# Substitutions in a helical minibinder against glycerol-3-phosphate 2-O-acyltransferase 6

Target, from the malvid enzyme: MVMGAHRCNFPPISKCSTEGRLNQTVAADLDGTLLVSSSAFPYFMLIALEAGNIELVSRSVLPKFYADDVHPKTWRVSSSFGKRYIITATPRIMVEPFVKTYLGADKVIGTELKVTKSGRATGFTIKPGVLVGEHKSDAILKEFGTDLPDLGIGDRETDHGFMSLCKVRSH

Starting binder, 80 residues: MSLEEFFENDKGRLEKAEWLYNENKEVLKKIIKALKKTYSEEEIKEREKKRMKFYKAVMFIMGFDEEAFEIVLLRLLEEE

A model of the two together, with the target as the first chain:
């Protein structure tokens, strides 16, 4: 089983086998991993400036920009897995329409924003706040228990926590 | 606030804006071009003023701030 290629102890994504993965689970970060852009900043700019609210813009506008931003090597590996999870600091409401519909993700675990019934952002997050570092590790443990994902993919040192959990299970 | 504090504060924001622009230039250019097909520059600036307060906490936690956002936006409007 191969973990992501961020540090010298993690093999590069280009060396990951795609064979025999249909019965396996991958957990992948989004920004800088499944997407070429390393930051959600451009997508926030679009949401802040476009007509509508965060729910509407994320469903109707963002997907075409995300589609042009997919990282082909990471996608080749991730798409070979039968069960695919996205673990991201980016607000779930922003990314879920794209990643579920176009990438076929089974579940997105991301930062939860407090929104009104009409779909407007309030400016606040819901507990535990922004999904970074230990919050990603905690989310993996909560979602999977002892049946941890076979592969974890990330591009930053702060992702090593959740990625290491995946490798331990996959032995 | 001293003049030196003012310039140091402003310098930090300029450096942050430069980094955000350079790291995301291609996507940012696509986004601003799309917005300009629908909105004038004046409308885009007005939208920024009205809407930013709703994203402030999330932007801060994700490493963005209002001033860096505005600097990047104005640069894109000038260039595109």
């Amino acid at each position: 089983m191969v973990m992501g290629a961020h540090r010298c102890n993690f093999p590069p994504i280009s060396k990951c086998s795609t064979e025999g993965r249909l019965n396996q689970t991958v957990a992948a970060d989004l920004d800088g991993t499944l997407l070429v852009s390393s930051s959600a900043f451009p997508y926030f700019m679009l949401i802040a400036l476009e007509a509508g609210n965060i729910e509407l813009v994320s469903r109707s506008v963002l997907p075409k920009f995300y589609a042009d931003d997919v990282h082909p090597k990471t996608w080749r590996v991730s798409s070979s897995f039968g069960k695919r999870y996205i673990i991201t600091a980016t607000p779930r409401i922003m990314v879920e329409p794209f990643v579920k519909t176009y990438l076929g993700a089974d579940k997105v675990i991301g930062t939860e924003l407090k929104v009104t019934k009409s779909g407007r952002a309030t400016g606040f997050t819901i507990k535990p706040g922004v999904l970074v570092g230990e919050h990603k590790s905690d989310a993996i443990l909560k979602e999977f228990g002892t049946d941890l994902p076979d592969l974890g993919i990330g591009d930053r040192e702060t992702d090593h926590g959740f990625m290491s959990l995946c490798k331990v299970r996959s032995h | 606030m001293s003049l030196e504090e003012f310039f140091e504060n402003d310098k930090g924001r300029l450096e942050k804006a430069e980094w955000l622009y350079n790291e995301n230039k291609e996507v940012l250019k696509k986004i601003i071009k799309a917005l300009k097909k629908t909105y004038s520059e004046e409308e885009i600036k007005e939208r920024e003023k009205k809407r930013m307060k709703f994203y402030k906490a999330v932007m801060f936690i994700m490493g963005f701030d209002e001033e860096a956002f505005e600097i990047v936006l104005l640069r894109l409007l000038e260039e595109e």

The site centred on a largely hydrophobic target helix running from Ala40 to Glu50. The binder's three helices covered its Phe41, Pro42, Phe44, Met45 and Leu49, with polar contacts around the edges. All structures, and all gains and losses in binding, were computational estimates rather than measurements.

Every substitution was in the binder. Each mutant was compared with the parent sequence, meaning the best design up to then.

## 1. Positions 31 and 54

According to the model, valine in place of Ile31 with tryptophan in place of Phe54 decreased binding. The shorter valine kept target Leu46 and Phe65 but lost Pro42. Tryptophan gained packing against target Ile47 and Ala121, apparently without compensating.

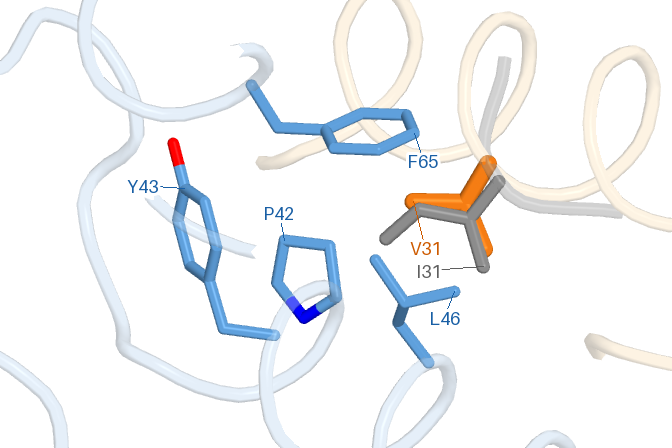
Valine (orange) in place of Ile31 (gray), with target Pro42, Leu46 and Phe65 (blue). Throughout, dashed lines are the polar contacts of just the one model drawn; the description keeps to bonds found in a majority of the models.

## 2. Positions 24, 30 and 73

With leucine in place of Asn24, tyrosine in place of Lys30 and isoleucine in place of Leu73, the mutant was probably a far weaker binder. It had no reliable placement on the target. Tyrosine could not reproduce Lys30's salt bridge to target Asp68, and isoleucine's branching may have fitted poorly against target Met45 and Leu49.

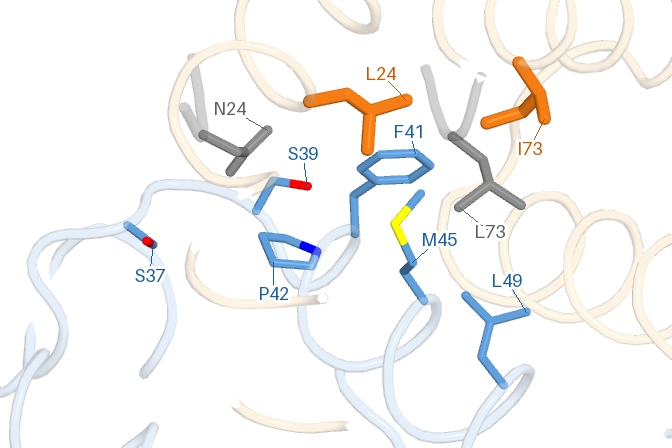
Leucine in place of Asn24 and isoleucine in place of Leu73, overlaid on the parent's pose near target Pro42, Met45 and Leu49.

## 3. Positions 51 and 72

Given tyrosine in place of Arg51 and glycine in place of Val72, recognition was predicted to deteriorate sharply. The binding geometry became uncertain. Arg51 had hydrogen-bonded to the target backbone at Ala48, Glu50 and Gly52. Glycine removed the side chain covering target Phe41 and Met45 and may have loosened helix 3.

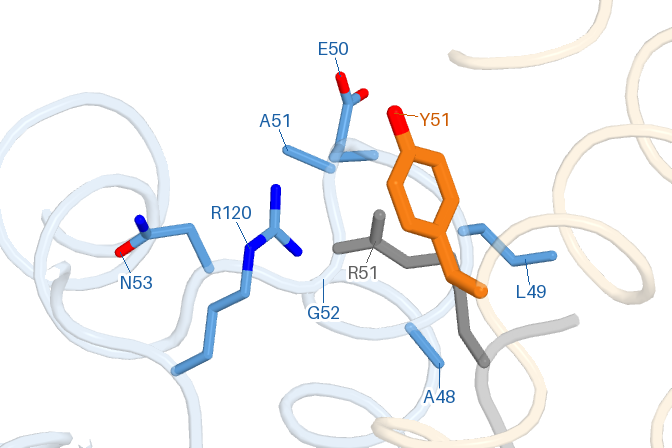
Tyrosine in place of Arg51, with target Ala48, Glu50 and Gly52.

## 4. Positions 20 and 35

Carrying asparagine in place of Leu20 and glycine in place of Leu35, the binder was expected to attach much less firmly. No dependable complex emerged. Both substitutions removed hydrophobic cover from helix 1: Leu20 had rested on target Phe41, and Leu35 on target Leu46, Leu49 and Glu50.

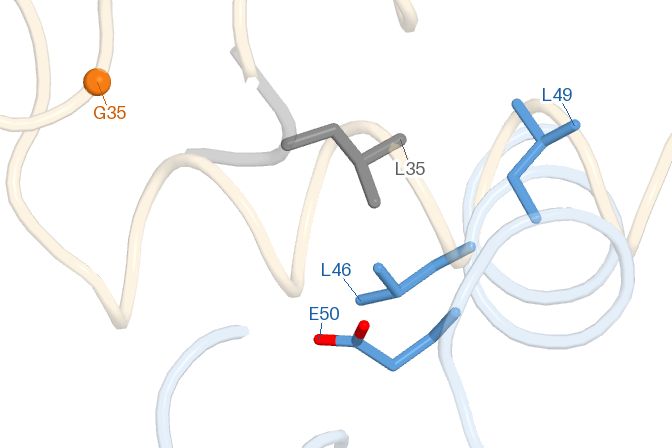
Glycine in place of Leu35, overlaid on the parent's pose beside target Leu46, Leu49 and Glu50.

## 5. Positions 28 and 58

Asparagine in place of Leu28 with methionine in place of Val58 computed as far worse than the parent sequence. Its position was unresolved. A polar amide probably suited target Phe41 and Pro42 poorly, while methionine may have crowded the space valine had filled against target Phe44 and Leu113.

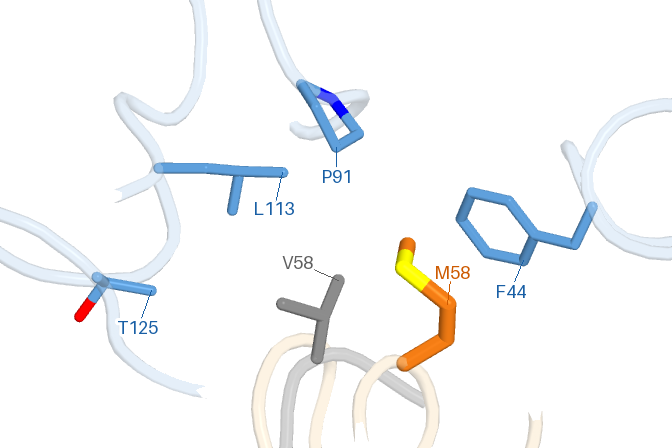
Methionine in place of Val58, with target Phe44 and Leu113.

## 6. Positions 27 and 47

Phenylalanine in place of Val27 with tyrosine in place of Arg47 greatly decreased modelled binding. The mutant found no convincing fit. Val27 had sat against target Pro42, Tyr43 and Asp69, and Arg47 against target Leu49; either spot may have been unable to accommodate a ring.

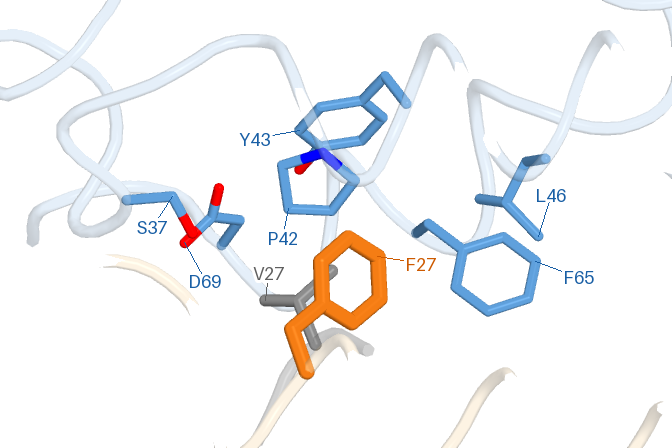
Phenylalanine in place of Val27, with target Pro42, Tyr43 and Asp69.

## 7. Positions 51 and 62

Glutamine in place of Arg51 and asparagine in place of Met62 gave a predicted weaker binder. Glutamine kept packing on target Ala48 but lost arginine's backbone hydrogen bonds. Methionine had lain against target Phe44 and Pro91, whereas the short, polar asparagine only grazed Phe44.

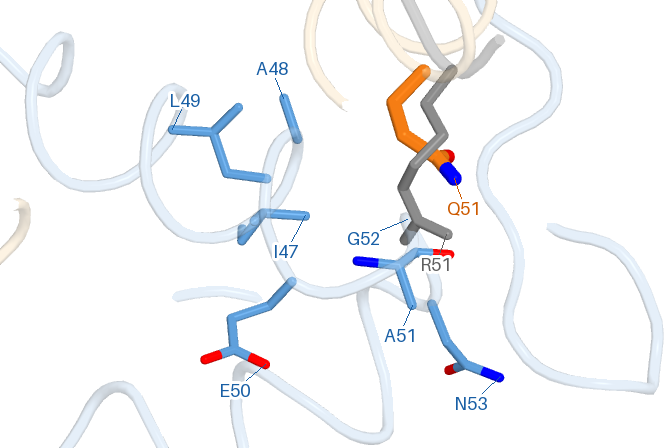
Glutamine in place of Arg51, with target Ala48, Glu50 and Gly52.

## 8. Positions 28, 35 and 48

With arginine in place of Leu28, alanine in place of Leu35 and lysine in place of Glu48, predicted recognition fell steeply. No trustworthy arrangement remained. Glu48 had been peripheral, so likelier causes were the charge introduced near target Phe41 and Pro42 and the reduced cover over target Leu46 and Leu49.

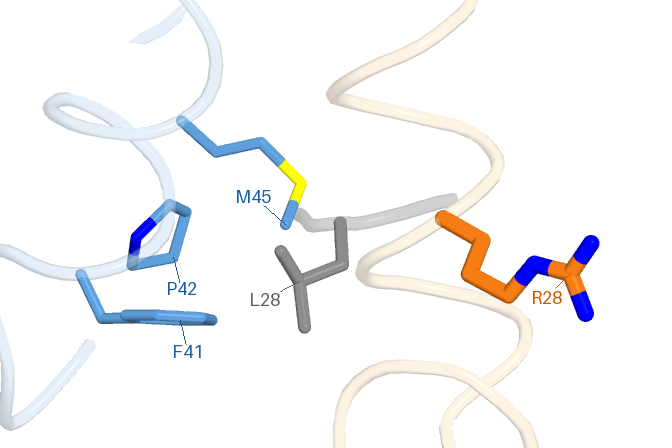
Arginine in place of Leu28, overlaid on the parent's pose beside target Phe41 and Pro42.

## 9. Positions 20, 27 and 47

Carrying phenylalanine in place of Leu20, asparagine in place of Val27 and lysine in place of Arg47, the binder was expected to hold far less firmly. Its orientation was uncertain. Lysine preserved the charge, but the other substitutions added bulk near target Phe41 and polarity near target Pro42, either a plausible liability.

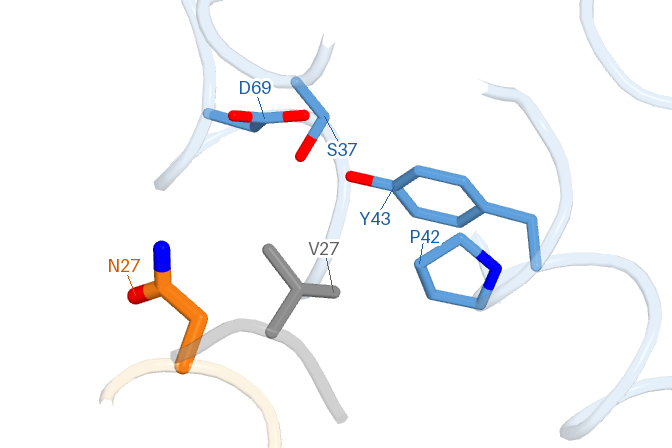
Asparagine in place of Val27, overlaid on the parent's pose beside target Pro42 and Tyr43.

## 10. Positions 54, 61 and 69

Tyrosine in place of Phe54, arginine in place of Ile61 and tyrosine in place of Phe69 together computed as worse than the parent sequence. Tyr54 and Arg61 only brushed the target's loops. Tyr69 kept target Phe41 and Met45 but lost Ala48 and Leu49. Binder Leu35, Met62 and Leu73 also lost contacts, suggesting generally looser packing.

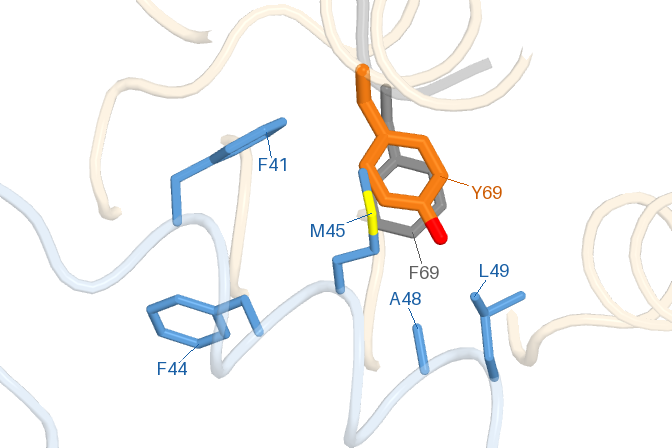
Tyrosine in place of Phe69, with target Phe41, Met45, Ala48 and Leu49.

## 11. Positions 20, 39 and 55

According to the model, valine in place of Leu20, phenylalanine in place of Tyr39 and glutamate in place of Tyr55 greatly decreased binding. The mutant could not be placed with confidence. Valine may have fallen short of target Phe41, and glutamate's charge probably suited target Ile47 and Ala48 poorly.

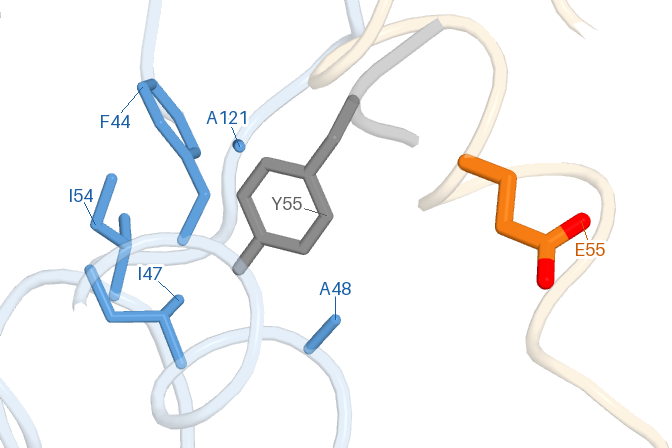
Glutamate in place of Tyr55, overlaid on the parent's pose beside target Ile47 and Ala48.

## 12. Positions 51 and 73

With histidine in place of Arg51 and tryptophan in place of Leu73, the mutant was probably a much weaker binder. It had no well-defined pose. Histidine may have lacked the flexibility to meet the target backbone, and tryptophan may have been too large against target Met45 and Leu49.

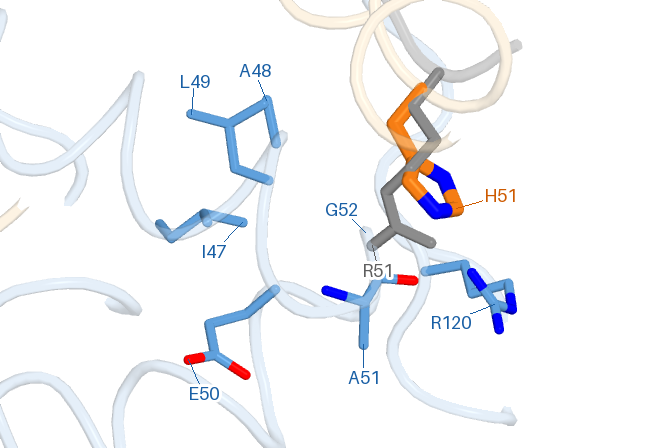
Histidine in place of Arg51, with target Ala48, Glu50 and Gly52.

## 13. Positions 51 and 55

Given glutamine in place of Arg51 and valine in place of Tyr55, recognition was predicted to improve. Glutamine hydrogen-bonded to target Arg120 and the backbone of target Ala51. Valine gave up most of tyrosine's packing on target Ile47 and Ala48, while binder Phe54 gained target Ala121. Since the same glutamine had appeared in the weaker mutant 7, its setting seemed to matter; the smaller neighbour may have let helix 2 resettle. This mutant became the parent sequence.

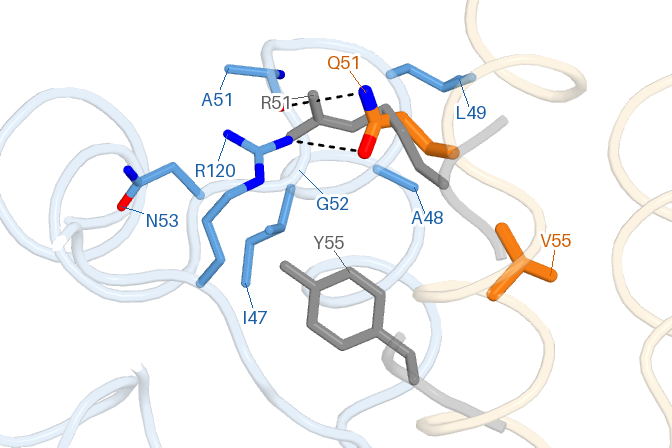
Glutamine in place of Arg51 and valine in place of Tyr55, with target Ala48, Ala51 and Arg120.

## 14. Positions 38, 62 and 69

Carrying arginine in place of Thr38, leucine in place of Met62 and tyrosine in place of Phe69, the binder was expected to attach more firmly. Threonine had made no steady contact, whereas arginine formed a salt bridge with target Glu50. Leu62 kept target Phe41 and Phe44, and Tyr69 kept target Phe41, Met45 and Ala48. Binder Phe54 also reached target Leu113, although Gln51 lost its bond to target Ala51. The salt bridge was a plausible source of the gain but was never tested alone. All three substitutions were carried forward.

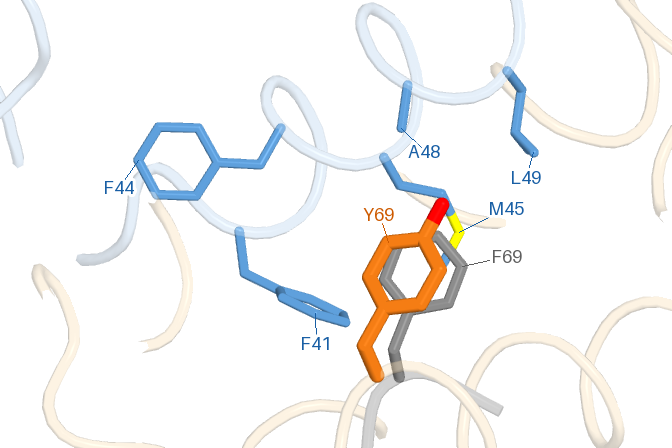
Tyrosine in place of Phe69, with target Phe41, Met45 and Ala48.

## 15. Positions 47, 48 and 53

Leucine in place of Arg47, aspartate in place of Glu48 and alanine in place of Lys53 computed as worse than the parent sequence. Leucine packed against target Leu49 and Ala51 but could not supply arginine's hydrogen bonds to the backbone of target Leu49 and Glu50. Alanine lost most of lysine's contact with target Thr122, and position 48 stayed marginal.

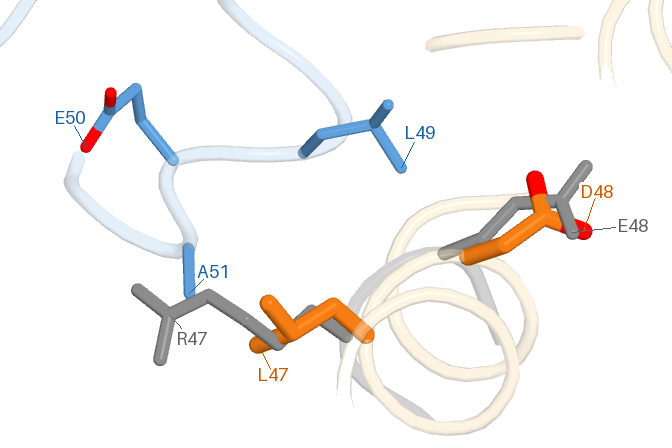
Leucine in place of Arg47 and aspartate in place of Glu48, with target Leu49, Glu50 and Ala51.

## 16. Positions 24, 48 and 54

Histidine in place of Asn24, phenylalanine in place of Glu48 and isoleucine in place of Phe54 decreased modelled binding. The binder shifted, with His24 hydrogen-bonding to target Ser39 and Phe48 packing on target Leu49. Phe54 had nestled among target Phe44, Ile47, Ala48, Ile54, Leu113 and Ala121, and isoleucine only skimmed the edge of that pocket. This loss probably outweighed the new contacts.

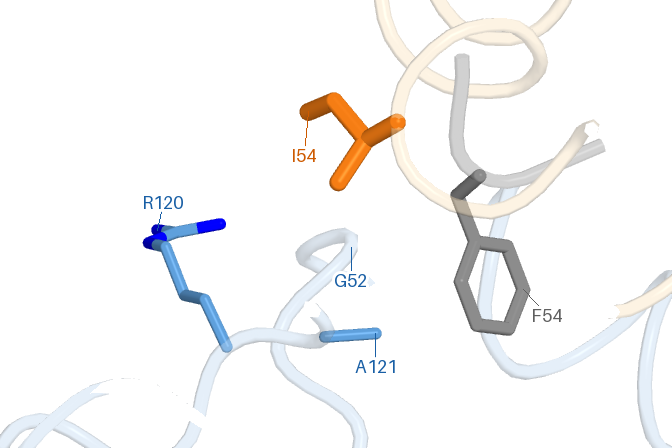
Isoleucine in place of Phe54, with the parent overlaid on the new pose near target Gly52, Arg120 and Ala121.

## The resulting design and the target's preferences

Mutant 14 was the best overall, with a confidently modelled interface and far better predicted binding than the start. It carried Arg38, Gln51, Val55, Leu62 and Tyr69.

Final binder: MSLEEFFENDKGRLEKAEWLYNENKEVLKKIIKALKKRYSEEEIKEREKKQMKFVKAVMFILGFDEEAYEIVLLRLLEEE

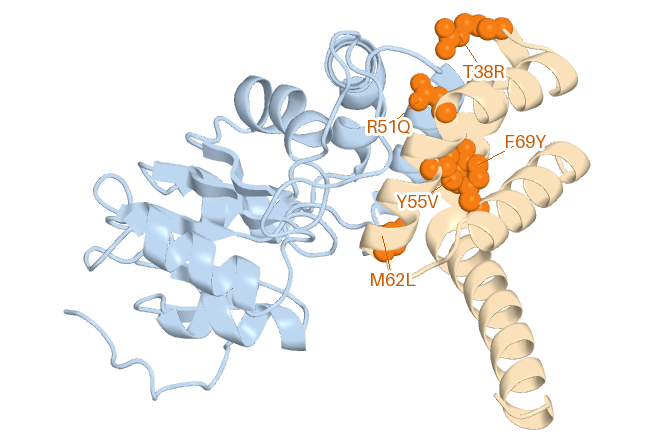
The final complex, with the target pale blue, the binder pale orange and the changed side chains as orange spheres.

Because substitutions always came in groups, preferences at single positions remained inferences. The predictions favored close-fitting aliphatic side chains on the target's hydrophobic helix: binder Leu20, Val27, Leu28 and Ile31 around target Phe41 and Pro42, Val58 and Leu62 on Phe44, and Leu35, Val72 and Leu73 across Phe41, Met45 and Leu49. They favored phenylalanine at binder position 54 for the pocket beside target Leu113, and accepted phenylalanine or tyrosine at 69.

At the end of the target helix, they favored flexible polar groups: binder Arg38 against target Glu50, with Arg47 and Gln51 bonding to the backbone and a small valine nearby at 55. They disfavored glycine, polar or charged residues at the core packing positions, and rings at binder positions 20, 27, 47, 51 and 73.